# Nanobody mutations at the interface with UPF0235 protein JJ873_06270

The target was UPF0235 protein JJ873_06270 from Maricaulis sp.

Target sequence: MFETGSGQLDVRVRVTPKSAADSVEGLHVGADGKSALALRVRALPDKGKANKAVIALFADWARCAKRDIDVVRGATARIKTLRVSGSADQLTRIRQQLEALTHER

Starting nanobody, numbered sequentially: QVQLVESGGGLVQPGGSLRLSCAASGSISSLDSVGWYRQAPGEQRESVASMIFEFLIYYADSVKGRFTISRDNAKNTVALQMNSLKPEDTAVYYCHAIRYTGSGRVSYWGQGTQVTVSS

In silico complex, binder last:
Amino acid sequence: MFETGSGQLDVRVRVTPKSAADSVEGLHVGADGKSALALRVRALPDKGKANKAVIALFADWARCAKRDIDVVRGATARIKTLRVSGSADQLTRIRQQLEALTHER
Amino acid sequence: QVQLVESGGGLVQPGGSLRLSCAASGSISSLDSVGWYRQAPGEQRESVASMIFEFLIYYADSVKGRFTISRDNAKNTVALQMNSLKPEDTAVYYCHAIRYTGSGRVSYWGQGTQVTVSS
């Protein structure tokens, strides 16, 4: 069941800065066995630039507003947590889009 | 095949805390989604909190900041820490899990545990 009301989604991401393109790379399983959404951004590892690029990339991929996305953990680290706020319909769609990545492996 | 058994429900005063636990008979690390739903009398069942592995966590607006979902793969459990409880949190709480199979999905539900928040 992927029913989601209004609320928040916390998405764990792994960011590779200074890449050739901005792209969503699917799920990455780290050495600790924990999963994260792998993102590549062209922006340099400067914390402000990388975080802005991560928010923009995710907003575009998830088709949601940048203002609805906050970096709530890991602002200066490659592993970050994005908090996405939204209506029940938006979060259900975004959750389903993220969940589909577990099937592409 | 996975069986889910909830525990930790009970009667608590407003402002109090409870910790719900869900024990799984199979490996919880093989489950794609785990979470908690609740249903109050006369209401539809609603999602409270859920997680897909470690990368995606959801909280409903009504519980964010107060409830915390966690999983312990070694102990094969999912927990819901409920703080600052309010009368509107009164419901039967259900553990829920999903495993994706090649062409579909299998959903697992616990039997439920009653949480009552009342003065």

Every structure and binding effect described here was predicted by computer, not measured.

## The CDR2 side chains

The first mutant was Y59V. The nanobody's Y59, in CDR2, formed a backbone-to-backbone hydrogen bond with target Q8. The mutant came out behind the starting sequence in the prediction. V59 kept that bond, but neighbouring Y58 lost its contacts with target T4 and G5, and R105 in CDR3 left target F2. The cost may therefore have been indirect, through a looser hold on the target's N-terminal loop.

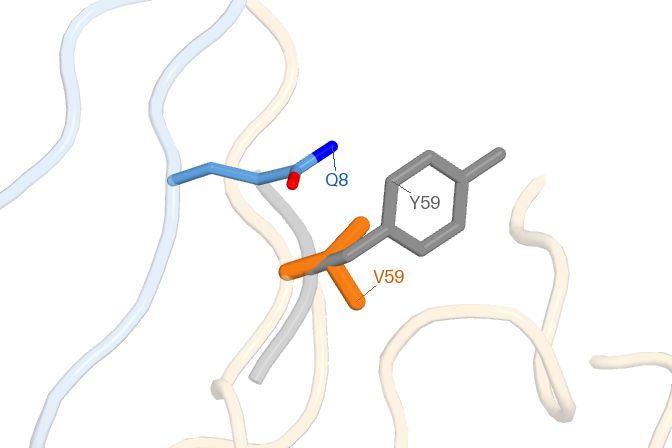
Y59V beside target Q8, with the old side chain in gray, the new one in orange and target residues in blue, as in all the close-ups. Throughout, dashed lines are the polar contacts of just the one model drawn; the text counts only contacts that most of the models share.

F53L changed a CDR2 residue that lay against target T102. The predicted effect was negative. Leucine still reached T102, and binder L56 picked up target V11, but the same contacts with the N-terminal loop disappeared. Perhaps the broad ring covered the end of the target helix better, although the contacts did not establish that.

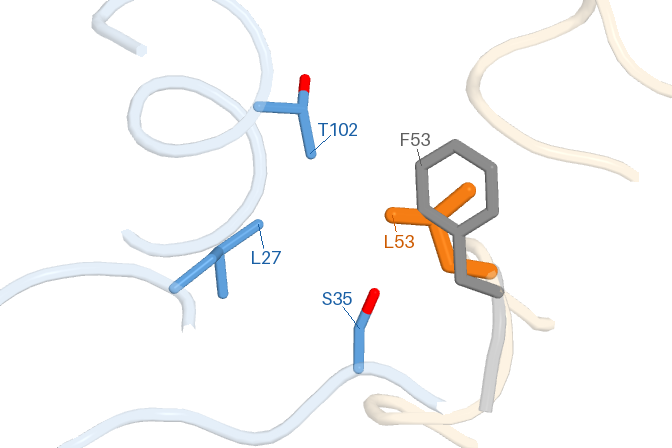
F53L with target L27, S35 and T102.

In S50R, arginine replaced a CDR2 serine that hydrogen-bonded to target R95. This mutant was expected to be a much weaker binder, and no reliable complex emerged. Placing one positive charge against another was the likely problem.

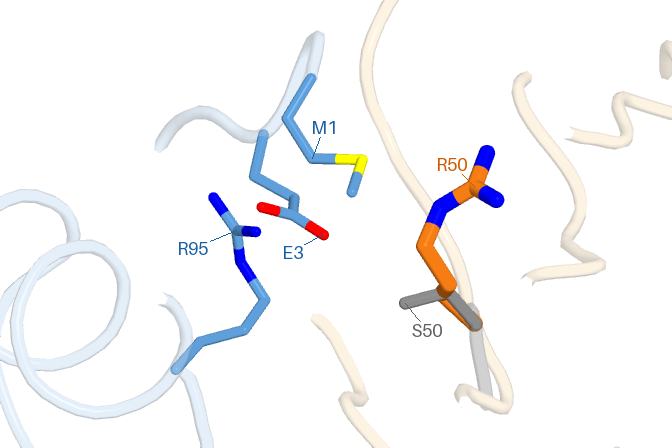
S50R with target M1, E3 and R95.

L56R and Y59F came together. Binder L56 nestled among target L9, R95 and L98, while Y59 paired with the backbone of Q8. The calculation strongly disfavored the pair and could not place the nanobody with confidence. A charge driven between leucines and beside R95 seemed a likelier culprit than the loss of a hydroxyl, but neither mutation was tested alone.

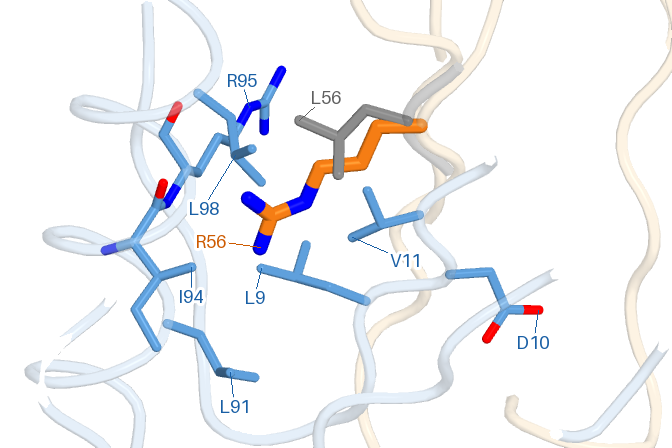
L56R overlaid on the parent's pose, near target L9, V11, R95 and L98.

## Around Y58 and F55

Y58M changed the CDR2 tyrosine that rested on target T4 and L9 and hydrogen-bonded to the backbone of G5. It came out far behind in the prediction, without a dependable binding pose. Methionine is hydrophobic, but it has neither a flat ring nor a hydroxyl, so greasiness alone was apparently not enough.

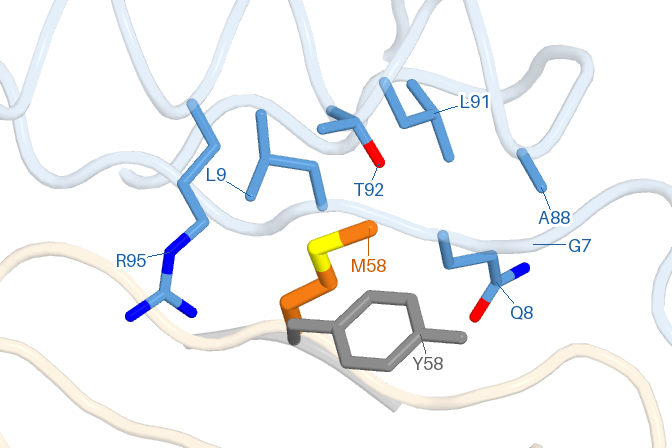
Y58M with target G7, L9, L91 and R95.

Y58Q put an amide in place of the same tyrosine, with its contacts to target T4, G5 and L9. The predicted effect was strongly negative, and the pose was again uncertain. Glutamine can hydrogen-bond, which suggested that a polar group on a flexible chain could not stand in for the ring either.

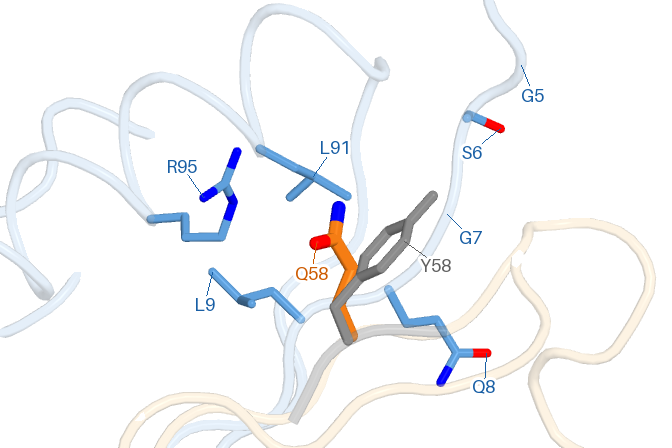
Y58Q with target G5, Q8, L9 and R95.

The next mutant combined F55Y and R105L. F55, in CDR2, paired with the backbone of target R12 and packed among L27, S35, A36, L98 and T102; binder R105 touched target F2. The result was expected to be a far weaker binder, with no trustworthy model of the complex. The added hydroxyl may have crowded a mostly nonpolar pocket, though the CDR3 mutation could also have contributed.

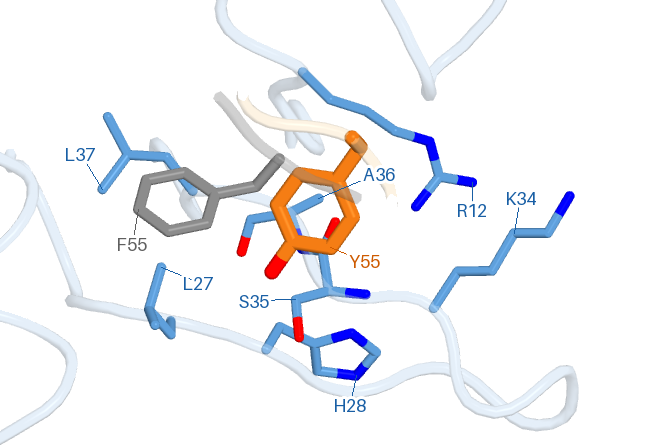
F55Y superimposed on the parent's pose, near target R12, L27, S35 and A36.

Y58H offered a smaller ring at the site bordered by target T4, G5 and L9. It was disfavored by the calculation, though less severely than methionine or glutamine. H58 preserved the tyrosine's packing and hydrogen bond. Elsewhere, binder S33, S50 and H96 met target F2 as R105 left it, F55 lost target S35, and framework D61 lost its backbone bond to target S6. An aromatic ring thus seemed to support the pose, with tyrosine the better fit.

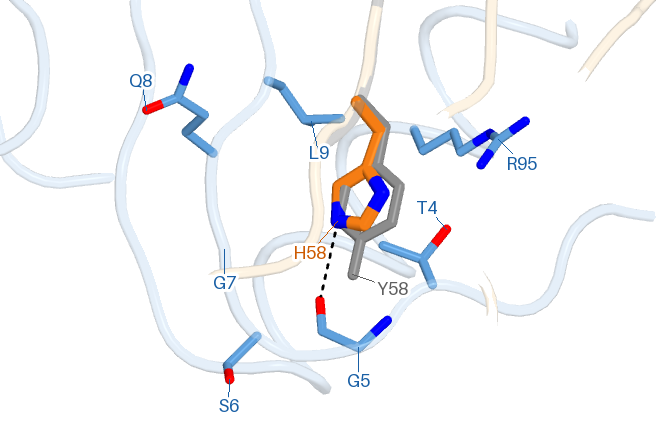
Y58H with target T4, G5, L9 and R95.

## CDR3 and the CDR2 strand

R105K kept the positive charge on the CDR3 residue that leaned on target F2. The predicted effect was essentially neutral, and the parent sequence was retained. Lysine only grazed target M1, while binder S50 and H96 took up F2. The arginine's contact with F2 therefore looked replaceable.

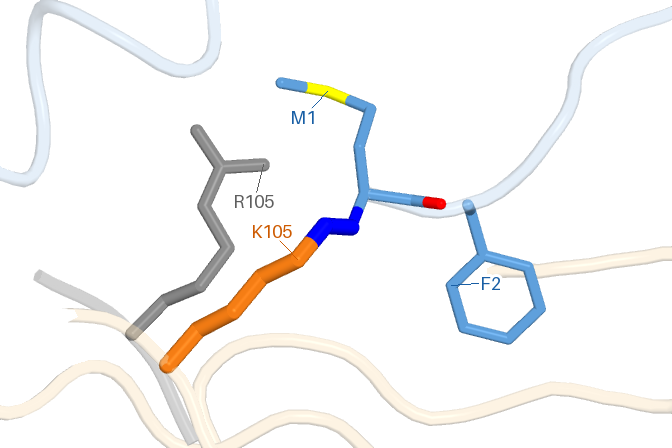
R105K with target M1 and F2.

L56I was paired with R105N, altering the binder's contacts with target L9, R95 and L98 at one site and F2 at the other. This mutant came out behind in the prediction. I56 reached only L98, and N105 found no lasting partner. Binder I52 gained target R95, but S50 lost its hydrogen bond to it, and E54 and F55 lost target K34 and L98, respectively. Isoleucine branches closer to the backbone and may have filled the leucine's site poorly, although the two mutations were not separated.

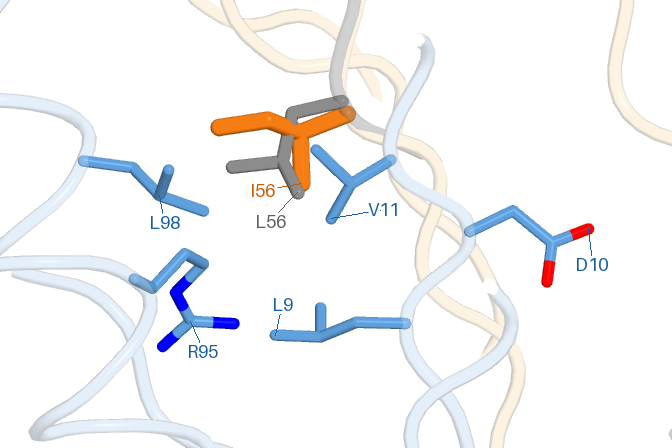
L56I with target L9, V11, R95 and L98.

Y59S returned to the tyrosine whose backbone bonded to target Q8. It was favored by the calculation, and this mutant became the parent sequence. S59 kept the backbone bond, and target F2 exchanged binder R105 for S50 and H96. That exchange had also occurred with the neutral R105K, so it hardly explained the gain. The ring was evidently dispensable, but the contacts left it unclear why serine did better than tyrosine when valine did worse.

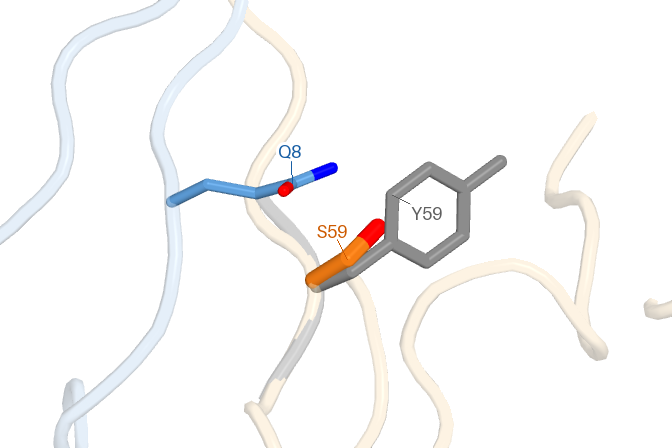
Y59S beside target Q8.

F55L and G102R were then made together. F55 occupied the pocket around target L27, A36 and L98, whereas G102 in CDR3 had no persistent target contact. The mutant was expected to be a stronger binder, and both mutations joined Y59S in the parent sequence. L55 kept the backbone bond to target R12 and most of the packing, trading S35 and T102 for L37. Binder D32 gained a hydrogen bond to target T102, S33 met E99, and Y58 met L91, while framework Y37 and S47 let go of the target's N-terminus. Leucine may have settled better into the pocket. R102 made no steady contact, but an indirect contribution could not be excluded.

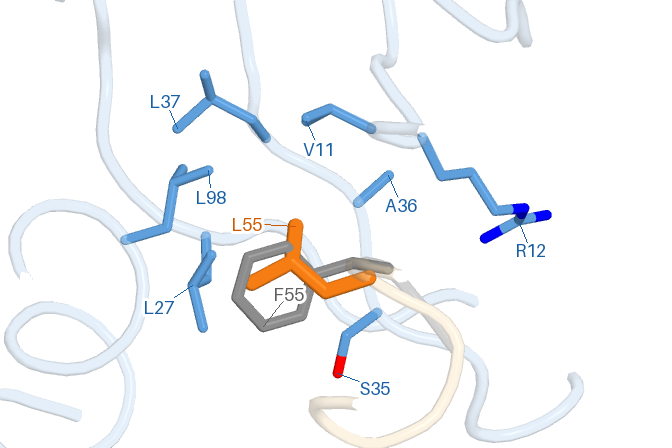
F55L with target R12, L27, A36, L37 and L98.

## Along CDR2 and into CDR1

L55T and Y58V put short, branched side chains at two packing sites. L55 sat among target L27, A36, L37 and L98, and Y58 now lay against G7, L9 and L91. The predicted effect was severely negative, with no convincing docked arrangement. Both sites probably lost hydrophobic coverage, though removing the Y58 ring might have been enough by itself.

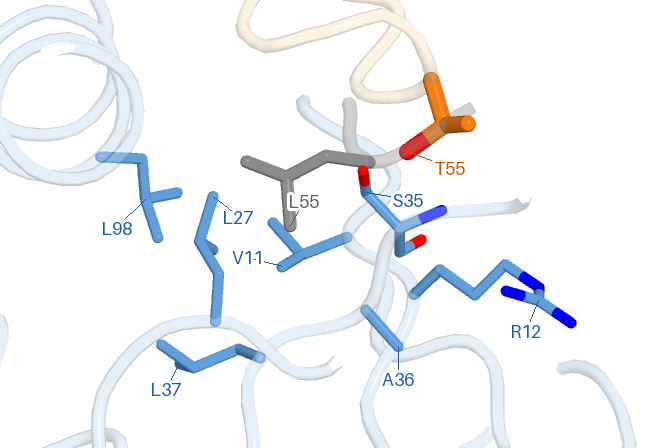
L55T laid over the parent's pose, near target L27, A36, L37 and L98.

I52L rearranged a CDR2 side chain that touched target L98 and E99. The mutant was expected to be a weaker binder. L52 retained only E99. The hydrogen bond from binder D32 to target T102 also vanished, as did the contact of S33 and the salt bridge of binder R105 with target E99. Isoleucine's shape seemed to help seat the surrounding loops against this helix.

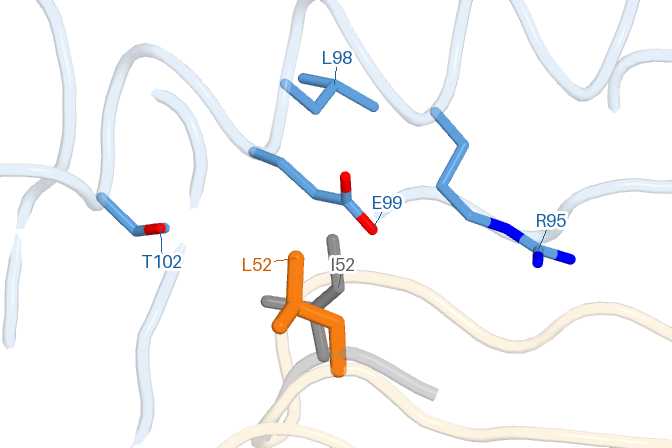
I52L with target R95, L98, E99 and T102.

S50W and S59Q enlarged two binder serines, the first hydrogen-bonded to target R95 and the second paired with the backbone of Q8. The mutant came out about level in the prediction and was not carried forward. W50 packed against target L9, L91 and R95, and Q59 kept the backbone bond. Binder S33 and Y37 now hydrogen-bonded to R95, and S47 to E3. However, D32 and Y100 lost their bonds to target T102 and E99, and Y58 left L9. Gains and losses may have cancelled. The room for tryptophan supported charge, more than bulk, as the trouble with S50R.

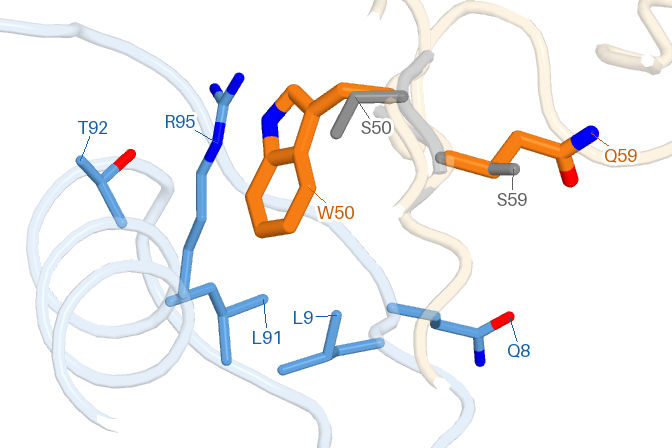
S50W and S59Q with target Q8, L9, L91 and R95.

Next came S33T in CDR1 with E54D in CDR2, where the old residues touched target E99 and K34, respectively. The calculation disfavored this pair. T33 only brushed E99, while D54 stayed against K34. Binder L55, L56 and Y58 even added contacts with target S35, V11 and R95, respectively, so the contacts offered no clear explanation.

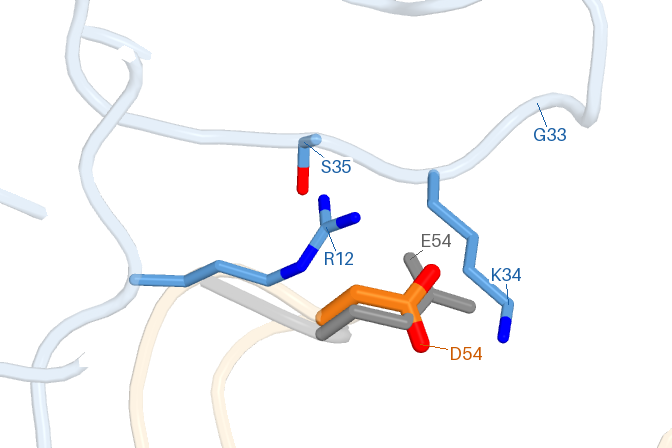
E54D with target R12, G33, K34 and S35.

Y58N and S59G changed adjacent binder residues, one lying on target G7, L9 and L91 and the other bonded to the backbone of Q8. The mutant fell far behind in the prediction and had no well-defined pose. That matched the earlier losses of the ring, and glycine may also have made the paired strand too flexible.

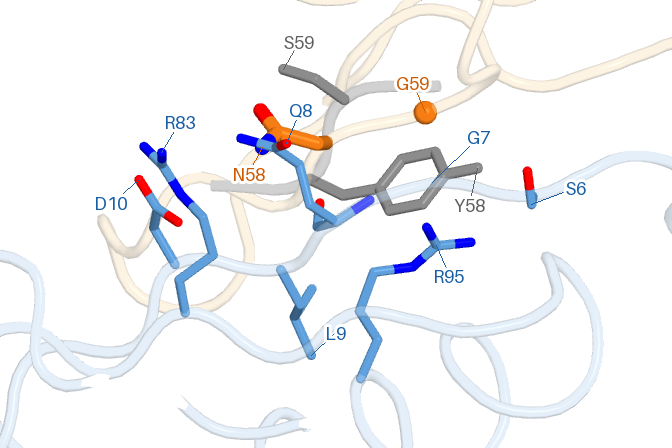
Y58N and S59G overlaid on the parent's pose, near target G7, Q8, L9 and D10.

L56N was combined with I98M in CDR3. Binder L56 contacted target L9, R95 and L98, and binder I98 touched target E99. The pair was heavily disfavored by the calculation, leaving the binding mode unresolved. Burying a polar amide among leucines was a plausible cause, although I98M was never assessed separately.

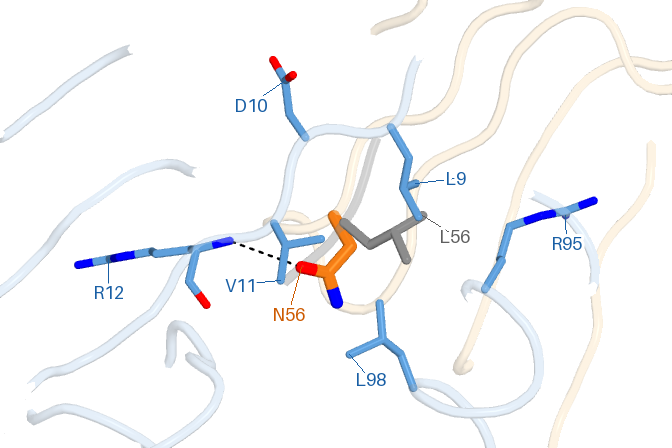
L56N with target L9, V11, R95 and L98.

D32N removed the charge from a CDR1 residue that hydrogen-bonded to target T102. The predicted effect was positive, and the mutation was kept. N32 bonded to both the side chain and the backbone of T102. Binder E54 gained a hydrogen bond to the backbone of target S35 and a salt bridge with the target's own R105, and Y37 regained target F2, while S33 and Y58 lost E99 and L91. Unlike aspartate, asparagine can donate a hydrogen bond to a backbone carbonyl, and it may also have been more comfortable near the acidic target E99.

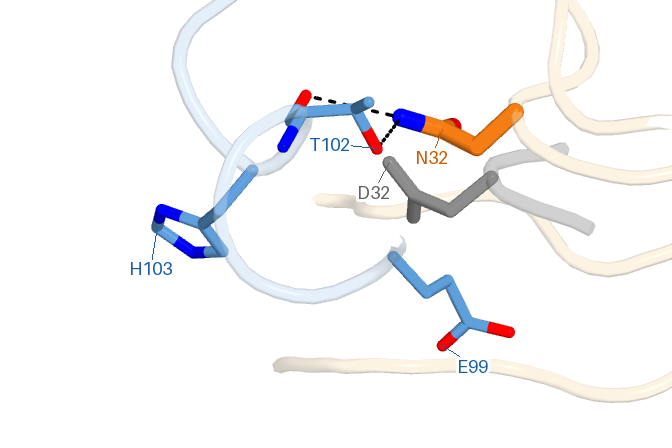
D32N with target E99, T102 and H103.

## The interface as a whole

The best design carried D32N, F55L, Y59S and G102R. It came out far ahead of the starting nanobody in the prediction, with a confidently modelled interface.

Final sequence: QVQLVESGGGLVQPGGSLRLSCAASGSISSLNSVGWYRQAPGEQRESVASMIFELLIYSADSVKGRFTISRDNAKNTVALQMNSLKPEDTAVYYCHAIRYTRSGRVSYWGQGTQVTVSS

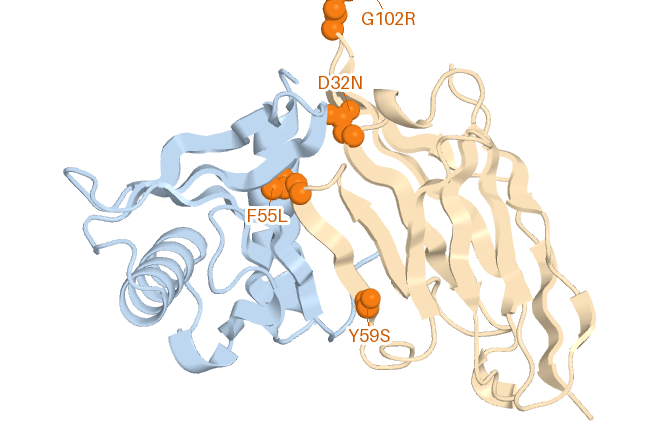
The final complex, with the target in pale blue, the nanobody in pale orange and the side chains that differ from the start as orange spheres.

The predictions favored a binder built around CDR2, with the backbones of positions 55, 57 and 59 paired to target R12, D10 and Q8, and framework D61 extending the pairing to S6. Along that strand, the preferred designs had leucine at 55 in the pocket of target L27, A36, L37 and L98, leucine at 56 against target L9, R95 and L98, and tyrosine at 58 over target L9. Serine was the favored choice at 59, where the contact ran through the backbone.

Against the target's C-terminal helix, the calculations preferred isoleucine at 52, phenylalanine at 53 and a neutral hydrogen-bond donor, asparagine, at 32. Binder Y100 and R105 engaged target E99 in the final model, while E54 reached target K34, S35 and R105.

The predictions argued most clearly against a nonaromatic residue at 58 or a positive charge at 50, facing target R95. Polar or charged replacements at 55 and 56 also looked best avoided, though that evidence came only from double mutants.